# Nanobody replacements at the surface of a nitroreductase domain-containing protein

The target, a nitroreductase domain-containing protein from Actinomycetota: MGWFRRRRREARVAREDRQVPDALRDHLTHFVATRRGVEAWVEQPTSFNKPSLLLVAADGESTRRGLPSAAYGYEFAARCNIPCYDAGVVPYPKRMREYGLRAKRARQ

The starting binder, a 122-residue nanobody: EVQLVESGGGVVQPGRSLRLSCAASGFSISNNRMHWVRQAPGKGLEWIGNIDYDGDTSYNPSLKSLVTISRDDSTNTLYLQMNSLRAEDTAIYYCARPITVRPSGTITAASWGKGTLVTVSS

Predicted starting complex, target first:
Amino acid sequence: MGWFRRRRREARVAREDRQVPDALRDHLTHFVATRRGVEAWVEQPTSFNKPSLLLVAADGESTRRGLPSAAYGYEFAARCNIPCYDAGVVPYPKRMREYGLRAKRARQ
Amino acid sequence: EVQLVESGGGVVQPGRSLRLSCAASGFSISNNRMHWVRQAPGKGLEWIGNIDYDGDTSYNPSLKSLVTISRDDSTNTLYLQMNSLRAEDTAIYYCARPITVRPSGTITAASWGKGTLVTVSS
Repeated sequence: MGWFRRRRREARVAREDRQVPDALRDHLTHFVATRRGVEAWVEQPTSFNKPSLLLVAADGESTRRGLPSAAYGYEFAARCNIPCYDAGVVPYPKRMREYGLRAKRARQ
Repeated sequence: EVQLVESGGGVVQPGRSLRLSCAASGFSISNNRMHWVRQAPGKGLEWIGNIDYDGDTSYNPSLKSLVTISRDDSTNTLYLQMNSLRAEDTAIYYCARPITVRPSGTITAASWGKGTLVTVSS
């Protein structure tokens, strides 16, 4: 295994992390700005998954994105002045599941 | 302008039930996720549960069998029913919205009530 390949991989990951936060921030900010009653759940990392942020609107519509860190999720919610919960402490709202069922039925 | 006023606390014997109220003004509880939080003497804040926009509730798993949250939109009032009270349930009880809940147990809120003291003692 080449020393250059390891260095190039590390550099690529660092570059991608910088670009991902911009696109990530824009998506999450747009969701908050265009929906009513948005709340956030920070999902802590596992051995298999990076941390993620779940945003849920008042009608139950949701979006989920991987985060560079759990702290980023809390910082994002604070900047947007929206509630933010640790998903291990506060359960997900039933409205989110019901929204998915309604959307599935409307497509049938 | 925003005001939350808890009531219904007092001294009760172990095994009894108690219903707390939280009267809200300056906003509509039907448009907010409302939370109950408590603080035992010498302890940090503990999240009890919440009620969302359509009336769905969620609870701290350790308290789920002991508590029920409800609301009356016509009086803009939030309720906490507590059953089978124990000495460890002695605390100041607060209603709040909105909150941030971190894994460390840190809870912050934009609006807090003044709290109502529940003392469970024989």

Numbering is sequential along each chain and follows no antibody scheme. All structures and binding outcomes here were computed, not measured.

The site centred on a target strand carrying Cys84, Tyr85 and Asp86, flanked by the nonpolar loop residues Pro83, Val89, Val90 and Pro91. The binder's CDR3 ran along this strand and reached target Tyr74, while CDR1 met target Glu39 and CDR2 faced a target helix bearing Lys94, Arg95 and Glu98. Each round made replacements in the incumbent, the best design up to that point.

## 1. V101G

Binder Val101 packed against target Tyr85, Val89 and Val90, and its backbone hydrogen-bonded to Tyr74, Cys84 and Asp86. The prediction placed V101G far below the incumbent. No reliable pose emerged, but glycine plausibly both removed the packing and loosened the backbone that paired with the target strand.

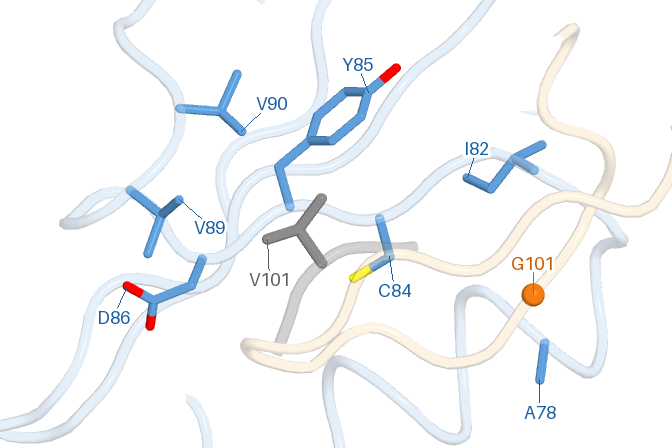
V101G laid onto the earlier pose, with the old residue gray, the new one orange, and target residues including Tyr85, Val89 and Val90 blue. Each close-up shows one of several predicted models, with close polar atoms joined by dashes; the description keeps to bonds found in a majority of the models.

## 2. I99V + P103A

In CDR3, Ile99 rested on target Tyr85, and Pro103 on target Gln44, Tyr74 and Asp86. Carrying I99V + P103A, the modelled complex appeared more stable, and this variant became the incumbent. Val99 only grazed the target, and Ala103 kept just the Asp86 contact. Reduced contact does not explain the gain, though removing proline may have let the loop settle more comfortably.

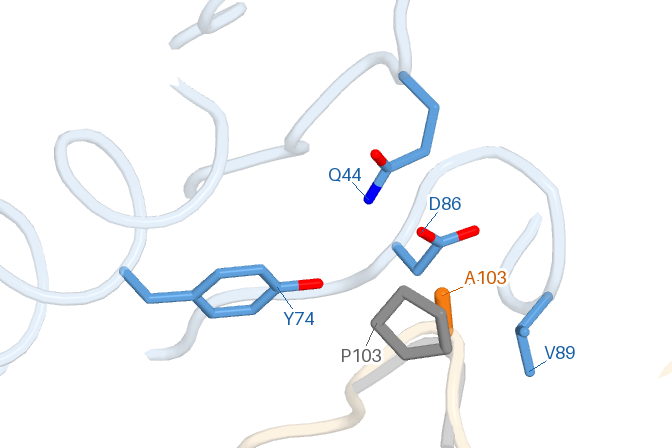
P103A beside target Gln44, Tyr74 and Asp86.

## 3. N50F

Binder Asn50, in CDR2, had no consistent contact with the target. With N50F, binding was predicted to be far poorer. The variant could not be placed with confidence, so it is only a guess that the large ring found too little room.

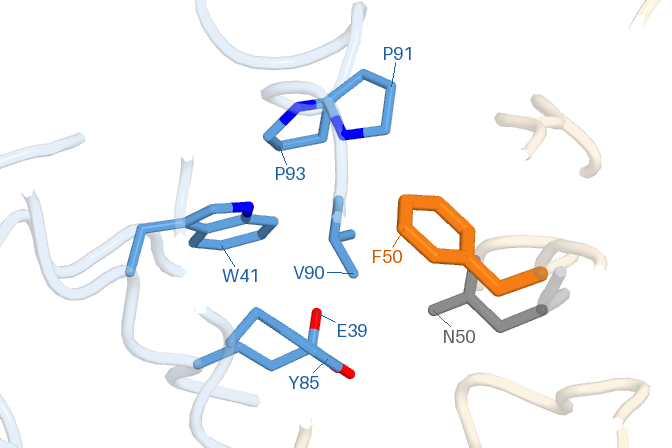
N50F near target Glu39, Trp41 and Tyr85.

## 4. Y53Q

Tyr53, in CDR2, by now only brushed target Gly37 and Ala58. Between Y53Q and the incumbent, the predicted advantage went to the variant, which was carried forward. Gln53 hydrogen-bonded to target Arg95, although binder Val101 lost its bond to target Tyr74. A flexible amide probably suited this charged patch better than an aromatic ring.

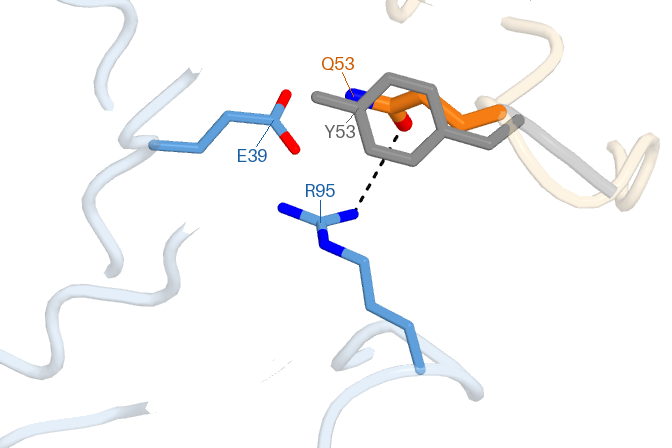
Y53Q with target Glu39 and Arg95, the old binder laid onto the new pose.

## 5. V99I

Binder Val99 lightly touched target Pro83, Cys84 and Tyr85. Taken alone, the V99I reversal was expected to bind about as tightly as the incumbent, so valine stayed. Ile99 made a backbone hydrogen bond with target Cys84, to no evident benefit. The tie suggested that the gain in round 2 owed more to P103A.

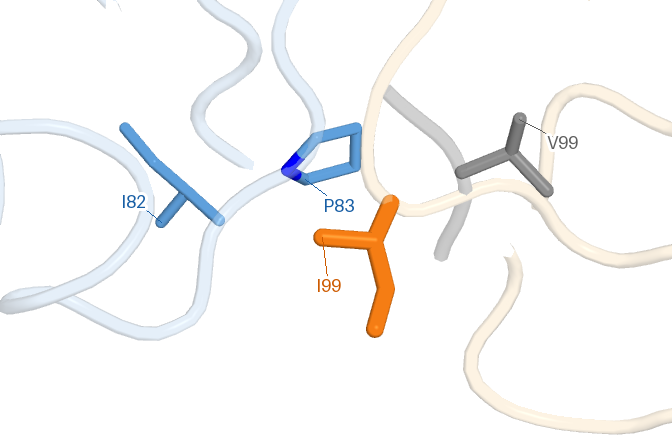
V99I beside target Ile82 and Pro83.

## 6. P98L

Pro98, near the start of CDR3, lay against target Pro83. With P98L, computed binding improved greatly, and the variant became the incumbent. Leu98 packed against the same proline, while binder Thr100 gained a hydrogen bond to the backbone of target Cys84 and binder Val101 lost contact with target Val90. Leucine may have fitted the nonpolar surface better while freeing the backbone to follow the strand.

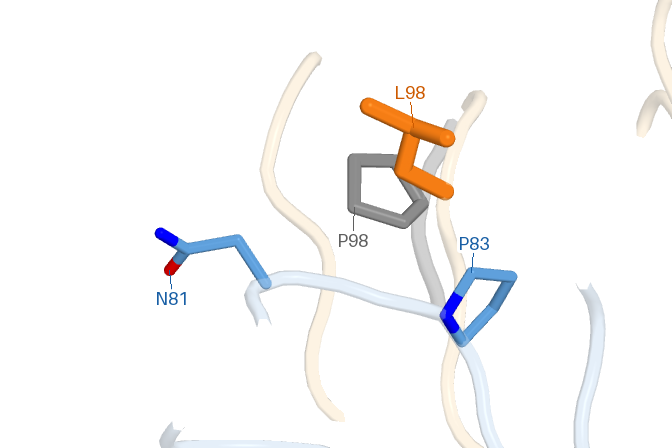
P98L beside target Asn81 and Pro83.

## 7. R33H + R102N

Arg33, in CDR1, formed a salt bridge with target Glu39 and a hydrogen bond to Tyr85; Arg102, in CDR3, leaned on target Tyr74. The computation ranked R33H + R102N far below the incumbent. In a shifted pose, His33 touched target Gly37, Glu39 and Pro83, Asn102 stayed on Tyr74, and binder Gln53 lost its hydrogen bonds. The missing salt bridge was a likely cause, although neither replacement was tested alone.

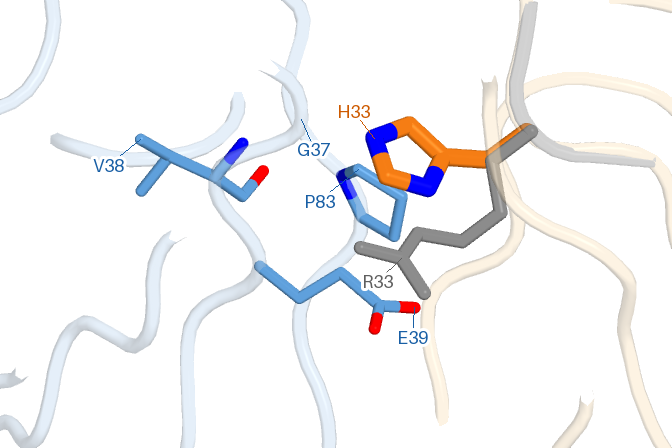
R33H with target Gly37, Glu39 and Pro83, the old binder laid onto the new pose.

## 8. D54A

Asp54, in CDR2, packed against target Lys94 and hydrogen-bonded to the backbone of Arg95, close to the like charge of Glu98. Carrying D54A, the predicted complex appeared less stable than the incumbent. Ala54 made no lasting contact, and binder Gln53 lost its bonds to target Glu39 and Arg95. These losses apparently outweighed any relief from charge repulsion.

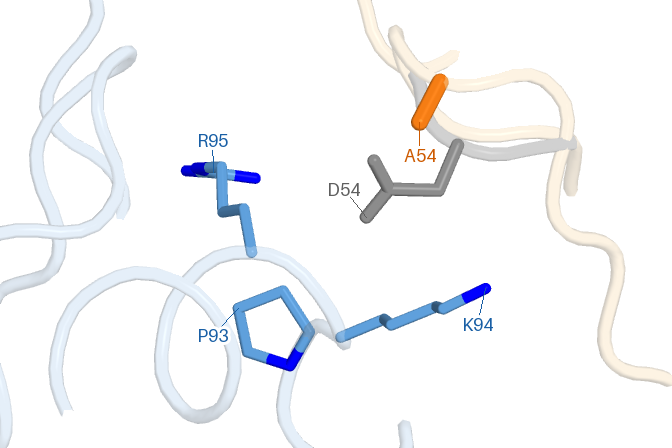
D54A near target Pro93, Lys94 and Arg95.

## 9. D54N + R102W

Binder Asp54 held target Lys94 and Arg95, while binder Arg102 lay on target Tyr74. With D54N + R102W, binding was expected to be poorer. Trp102 kept the Tyr74 contact, but Asn54 only skimmed Arg95. Because asparagine nearly matches aspartate in shape, the lost charge may have mattered, though tryptophan could have shared the blame.

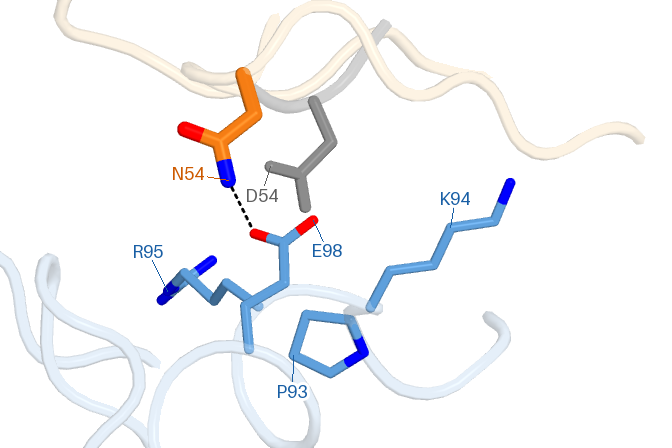
D54N near target Lys94, Arg95 and Glu98.

## 10. Q53D

Binder Gln53 hydrogen-bonded to both Glu39 and Arg95 of the target. When Q53D was set against the incumbent, the computed advantage stayed with the incumbent. Asp53 made a salt bridge with Arg95 but no bond to Glu39. An amide can both donate and accept hydrogen bonds, which probably served this oppositely charged pair better than a carboxylate could.

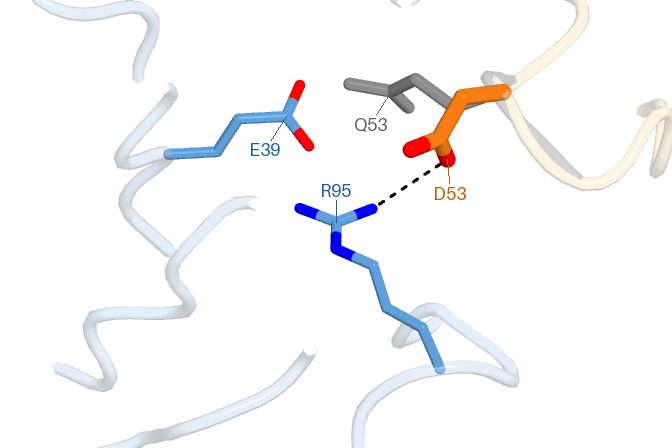
Q53D with target Glu39 and Arg95.

## 11. Q53Y

Q53Y returned tyrosine to the binder position that linked target Glu39 and Arg95. On its own, this variant was predicted to bind far less tightly than the incumbent. Tyr53 bonded to the backbone of target Gly37 and packed against Ala58 and Arg95, but binder Asp54 lost its hold on the helix. In line with round 4, the ring seemed to disturb a polar network that glutamine supported.

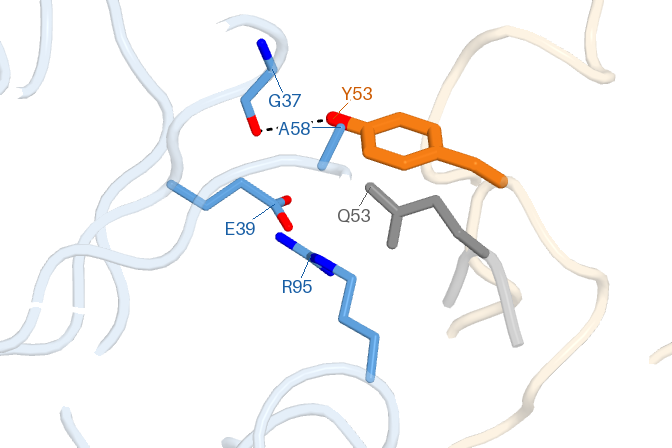
Q53Y among target Gly37, Glu39, Ala58 and Arg95.

## 12. D54L

D54L put a nonpolar side chain where binder Asp54 met target Lys94 and the Arg95 backbone. Relative to the incumbent, modelled binding deteriorated. Leu54 packed against Arg95, which also gained a salt bridge to binder Asp52, but the hydrogen bonds from binder positions 53 and 54 disappeared. The new contacts were presumably an inadequate substitute.

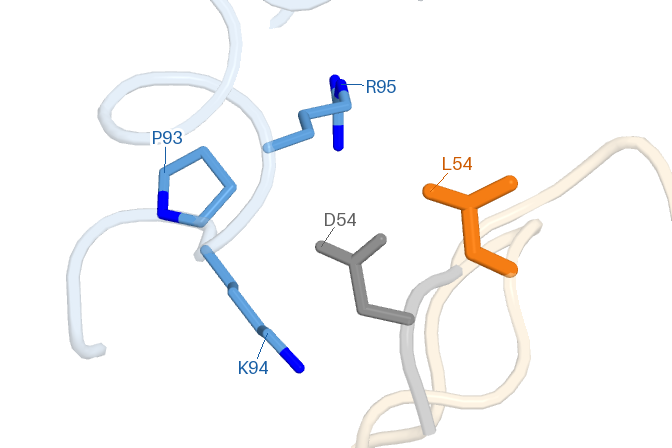
D54L near target Pro93, Lys94 and Arg95.

## 13. V99W

Binder Val99 made only glancing contact with target Pro83, Cys84 and Tyr85. The prediction put V99W below the incumbent. Trp99 reached target Asn81 and Ile82 and paired with the Cys84 backbone, but binder Thr100 left target Tyr74 and binder Arg33 lost its bond to target Tyr85. Accommodating the indole may have displaced these useful contacts.

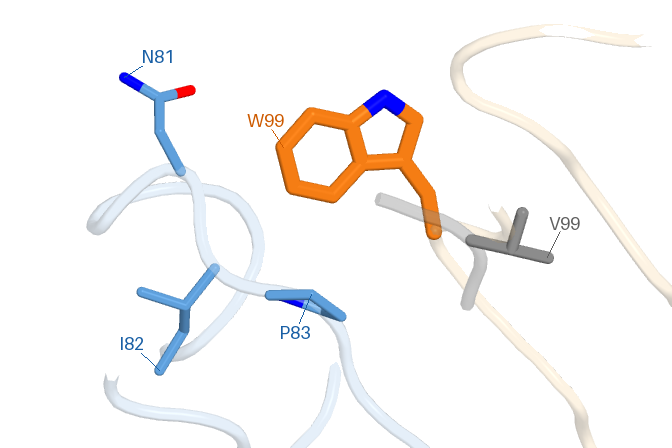
V99W beside target Asn81, Ile82 and Pro83.

## 14. R102H

Binder Arg102 packed against target Tyr74. With R102H, the modelled complex appeared about as stable as the incumbent, which was retained. His102 kept the same contact, suggesting that this position supplied packing and did not depend on arginine's charge.

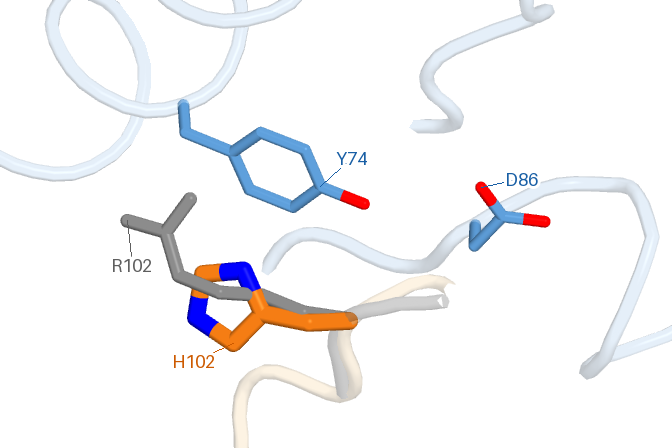
R102H beside target Tyr74 and Asp86.

## 15. D54Y

Binder Asp54 engaged target Lys94 and Arg95. If it was replaced by tyrosine, predicted binding was poorer. Tyr54 bonded to the backbone of target Ala58 and packed against Ala58 and Arg95, while binder Gln53 lost both hydrogen bonds. As with alanine and leucine, removing aspartate seemed to unsettle its neighbour too.

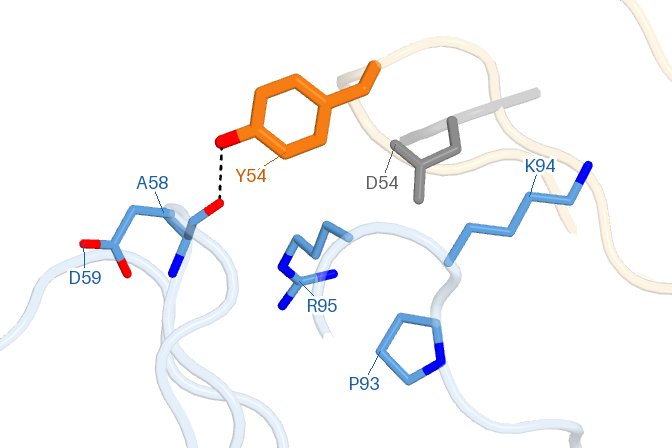
D54Y among target Ala58, Lys94 and Arg95.

## 16. D52W + A103S

Asp52, in CDR2, grazed target Pro93, and Ala103, in CDR3, rested on target Asp86. Against D52W + A103S, the incumbent held a large predicted advantage. Trp52 spread over target Gly37, Glu39, Ala58 and Arg95, and Ser103 added target Gln44. Binder Gln53 lost its hydrogen bonds, perhaps crowded out by tryptophan, although the two replacements were not separated.

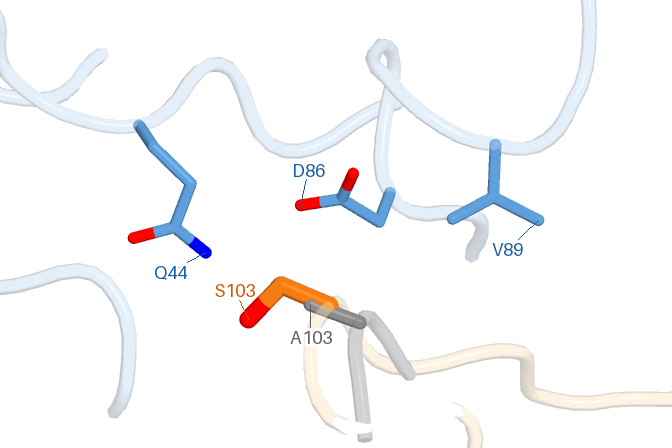
A103S beside target Gln44, Asp86 and Val89.

## 17. D56R + V99I

Asp56, in CDR2, brushed target Lys94, and binder Val99 sat loosely along the target strand. Taken together, D56R + V99I were expected to weaken binding. Arg56 packed against Lys94 and Ile99 paired with the target Cys84 backbone, but binder Gln53 and Asp54 lost their bonds to target Arg95. Since V99I had been neutral in an earlier incumbent, added positive charge beside Lys94 and Arg95 was the likelier cause.

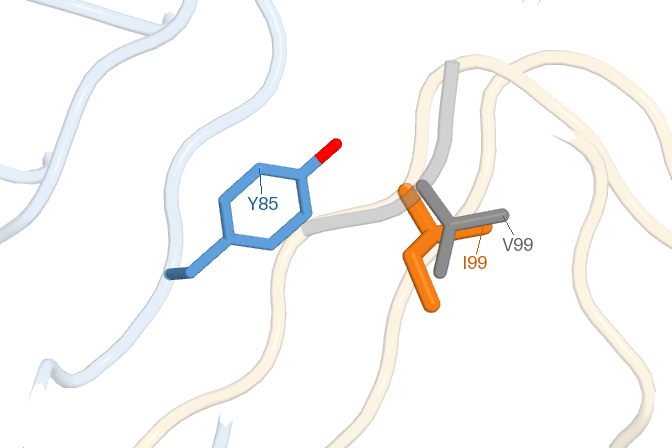
V99I beside target Tyr85.

## 18. S58R

Ser58, in CDR2, lay against target Pro91. With S58R, computed binding deteriorated relative to the incumbent. Arg58 kept that contact and bonded to the backbone of target Val89, but the binder's framework Trp47 lost contact with target Val90. The longer side chain may have gained its hydrogen bond at the expense of nonpolar packing.

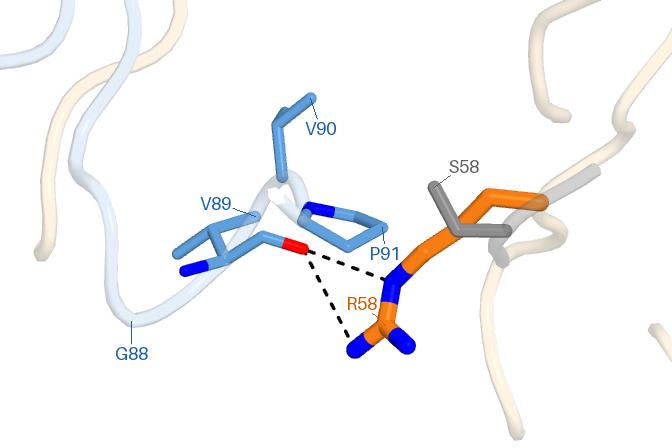
S58R beside target Val89, Val90 and Pro91.

## 19. H35F + D52M

His35, in CDR1, and Asp52, in CDR2, only just reached target Tyr85 and Pro93, respectively. The computation placed H35F + D52M far below the incumbent. Both new side chains packed against those partners, yet binder Trp47, Asp54 and Thr100 each lost an interaction. Extra nonpolar bulk may have disturbed the wider fit, but neither replacement could be singled out.

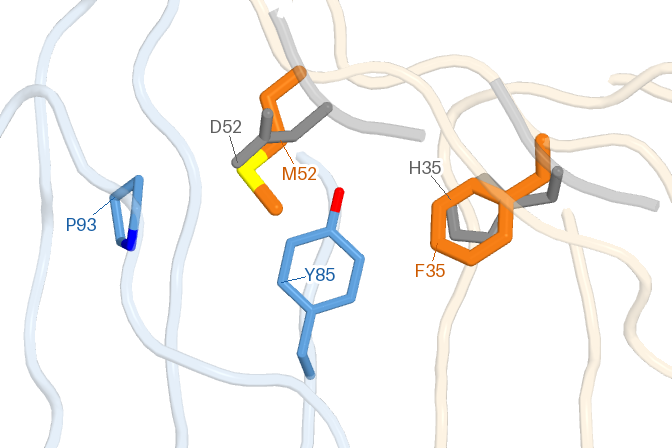
H35F + D52M with target Tyr85 and Pro93.

## The resulting design and what the target favors

The best design carried Y53Q + P98L + I99V + P103A, had a confidently modelled interface, and was predicted to bind far better than the start.

Its sequence: EVQLVESGGGVVQPGRSLRLSCAASGFSISNNRMHWVRQAPGKGLEWIGNIDQDGDTSYNPSLKSLVTISRDDSTNTLYLQMNSLRAEDTAIYYCARLVTVRASGTITAASWGKGTLVTVSS

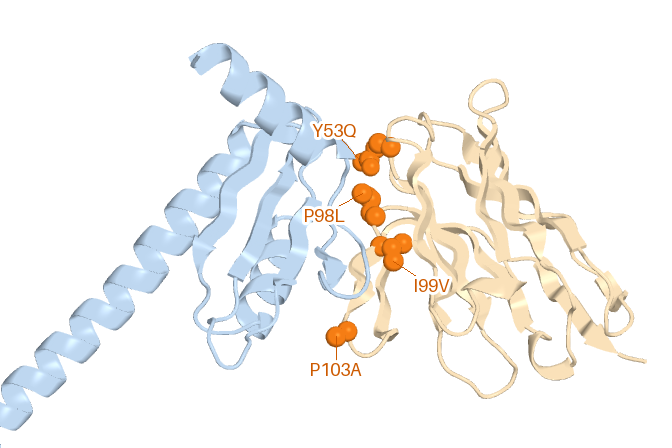
The final complex, with the target pale blue, the binder pale orange, and side chains differing from the start as orange spheres.

The predictions favored a CDR3 that paired its backbone with target Cys84 and Asp86. In the binder, this meant leucine at 98 against target Pro83, threonine at 100 bonded to Cys84, and valine at 101 over Tyr85. Position 99 accepted valine or isoleucine, 102 accepted arginine or histidine, and 103 probably did better with alanine than proline.

On the charged side of the site, they favored a polar network: binder Arg33 paired with target Glu39, binder Gln53 bridging target Glu39 and Arg95, and binder Asp54 against target Lys94 and the Arg95 backbone. Binder Trp47 and the small Ser58 covered the target's nonpolar loop from Val89 to Pro91.

The predictions argued against glycine at binder position 101, large rings at 50, 53 or 99, aspartate at 53, arginine at 58 and probably 56, and each tested replacement of Asp54. Bulk at 52 was also suspect, though it was tried only in pairs. Added contacts tended not to help predicted binding when they came at the cost of the existing polar network.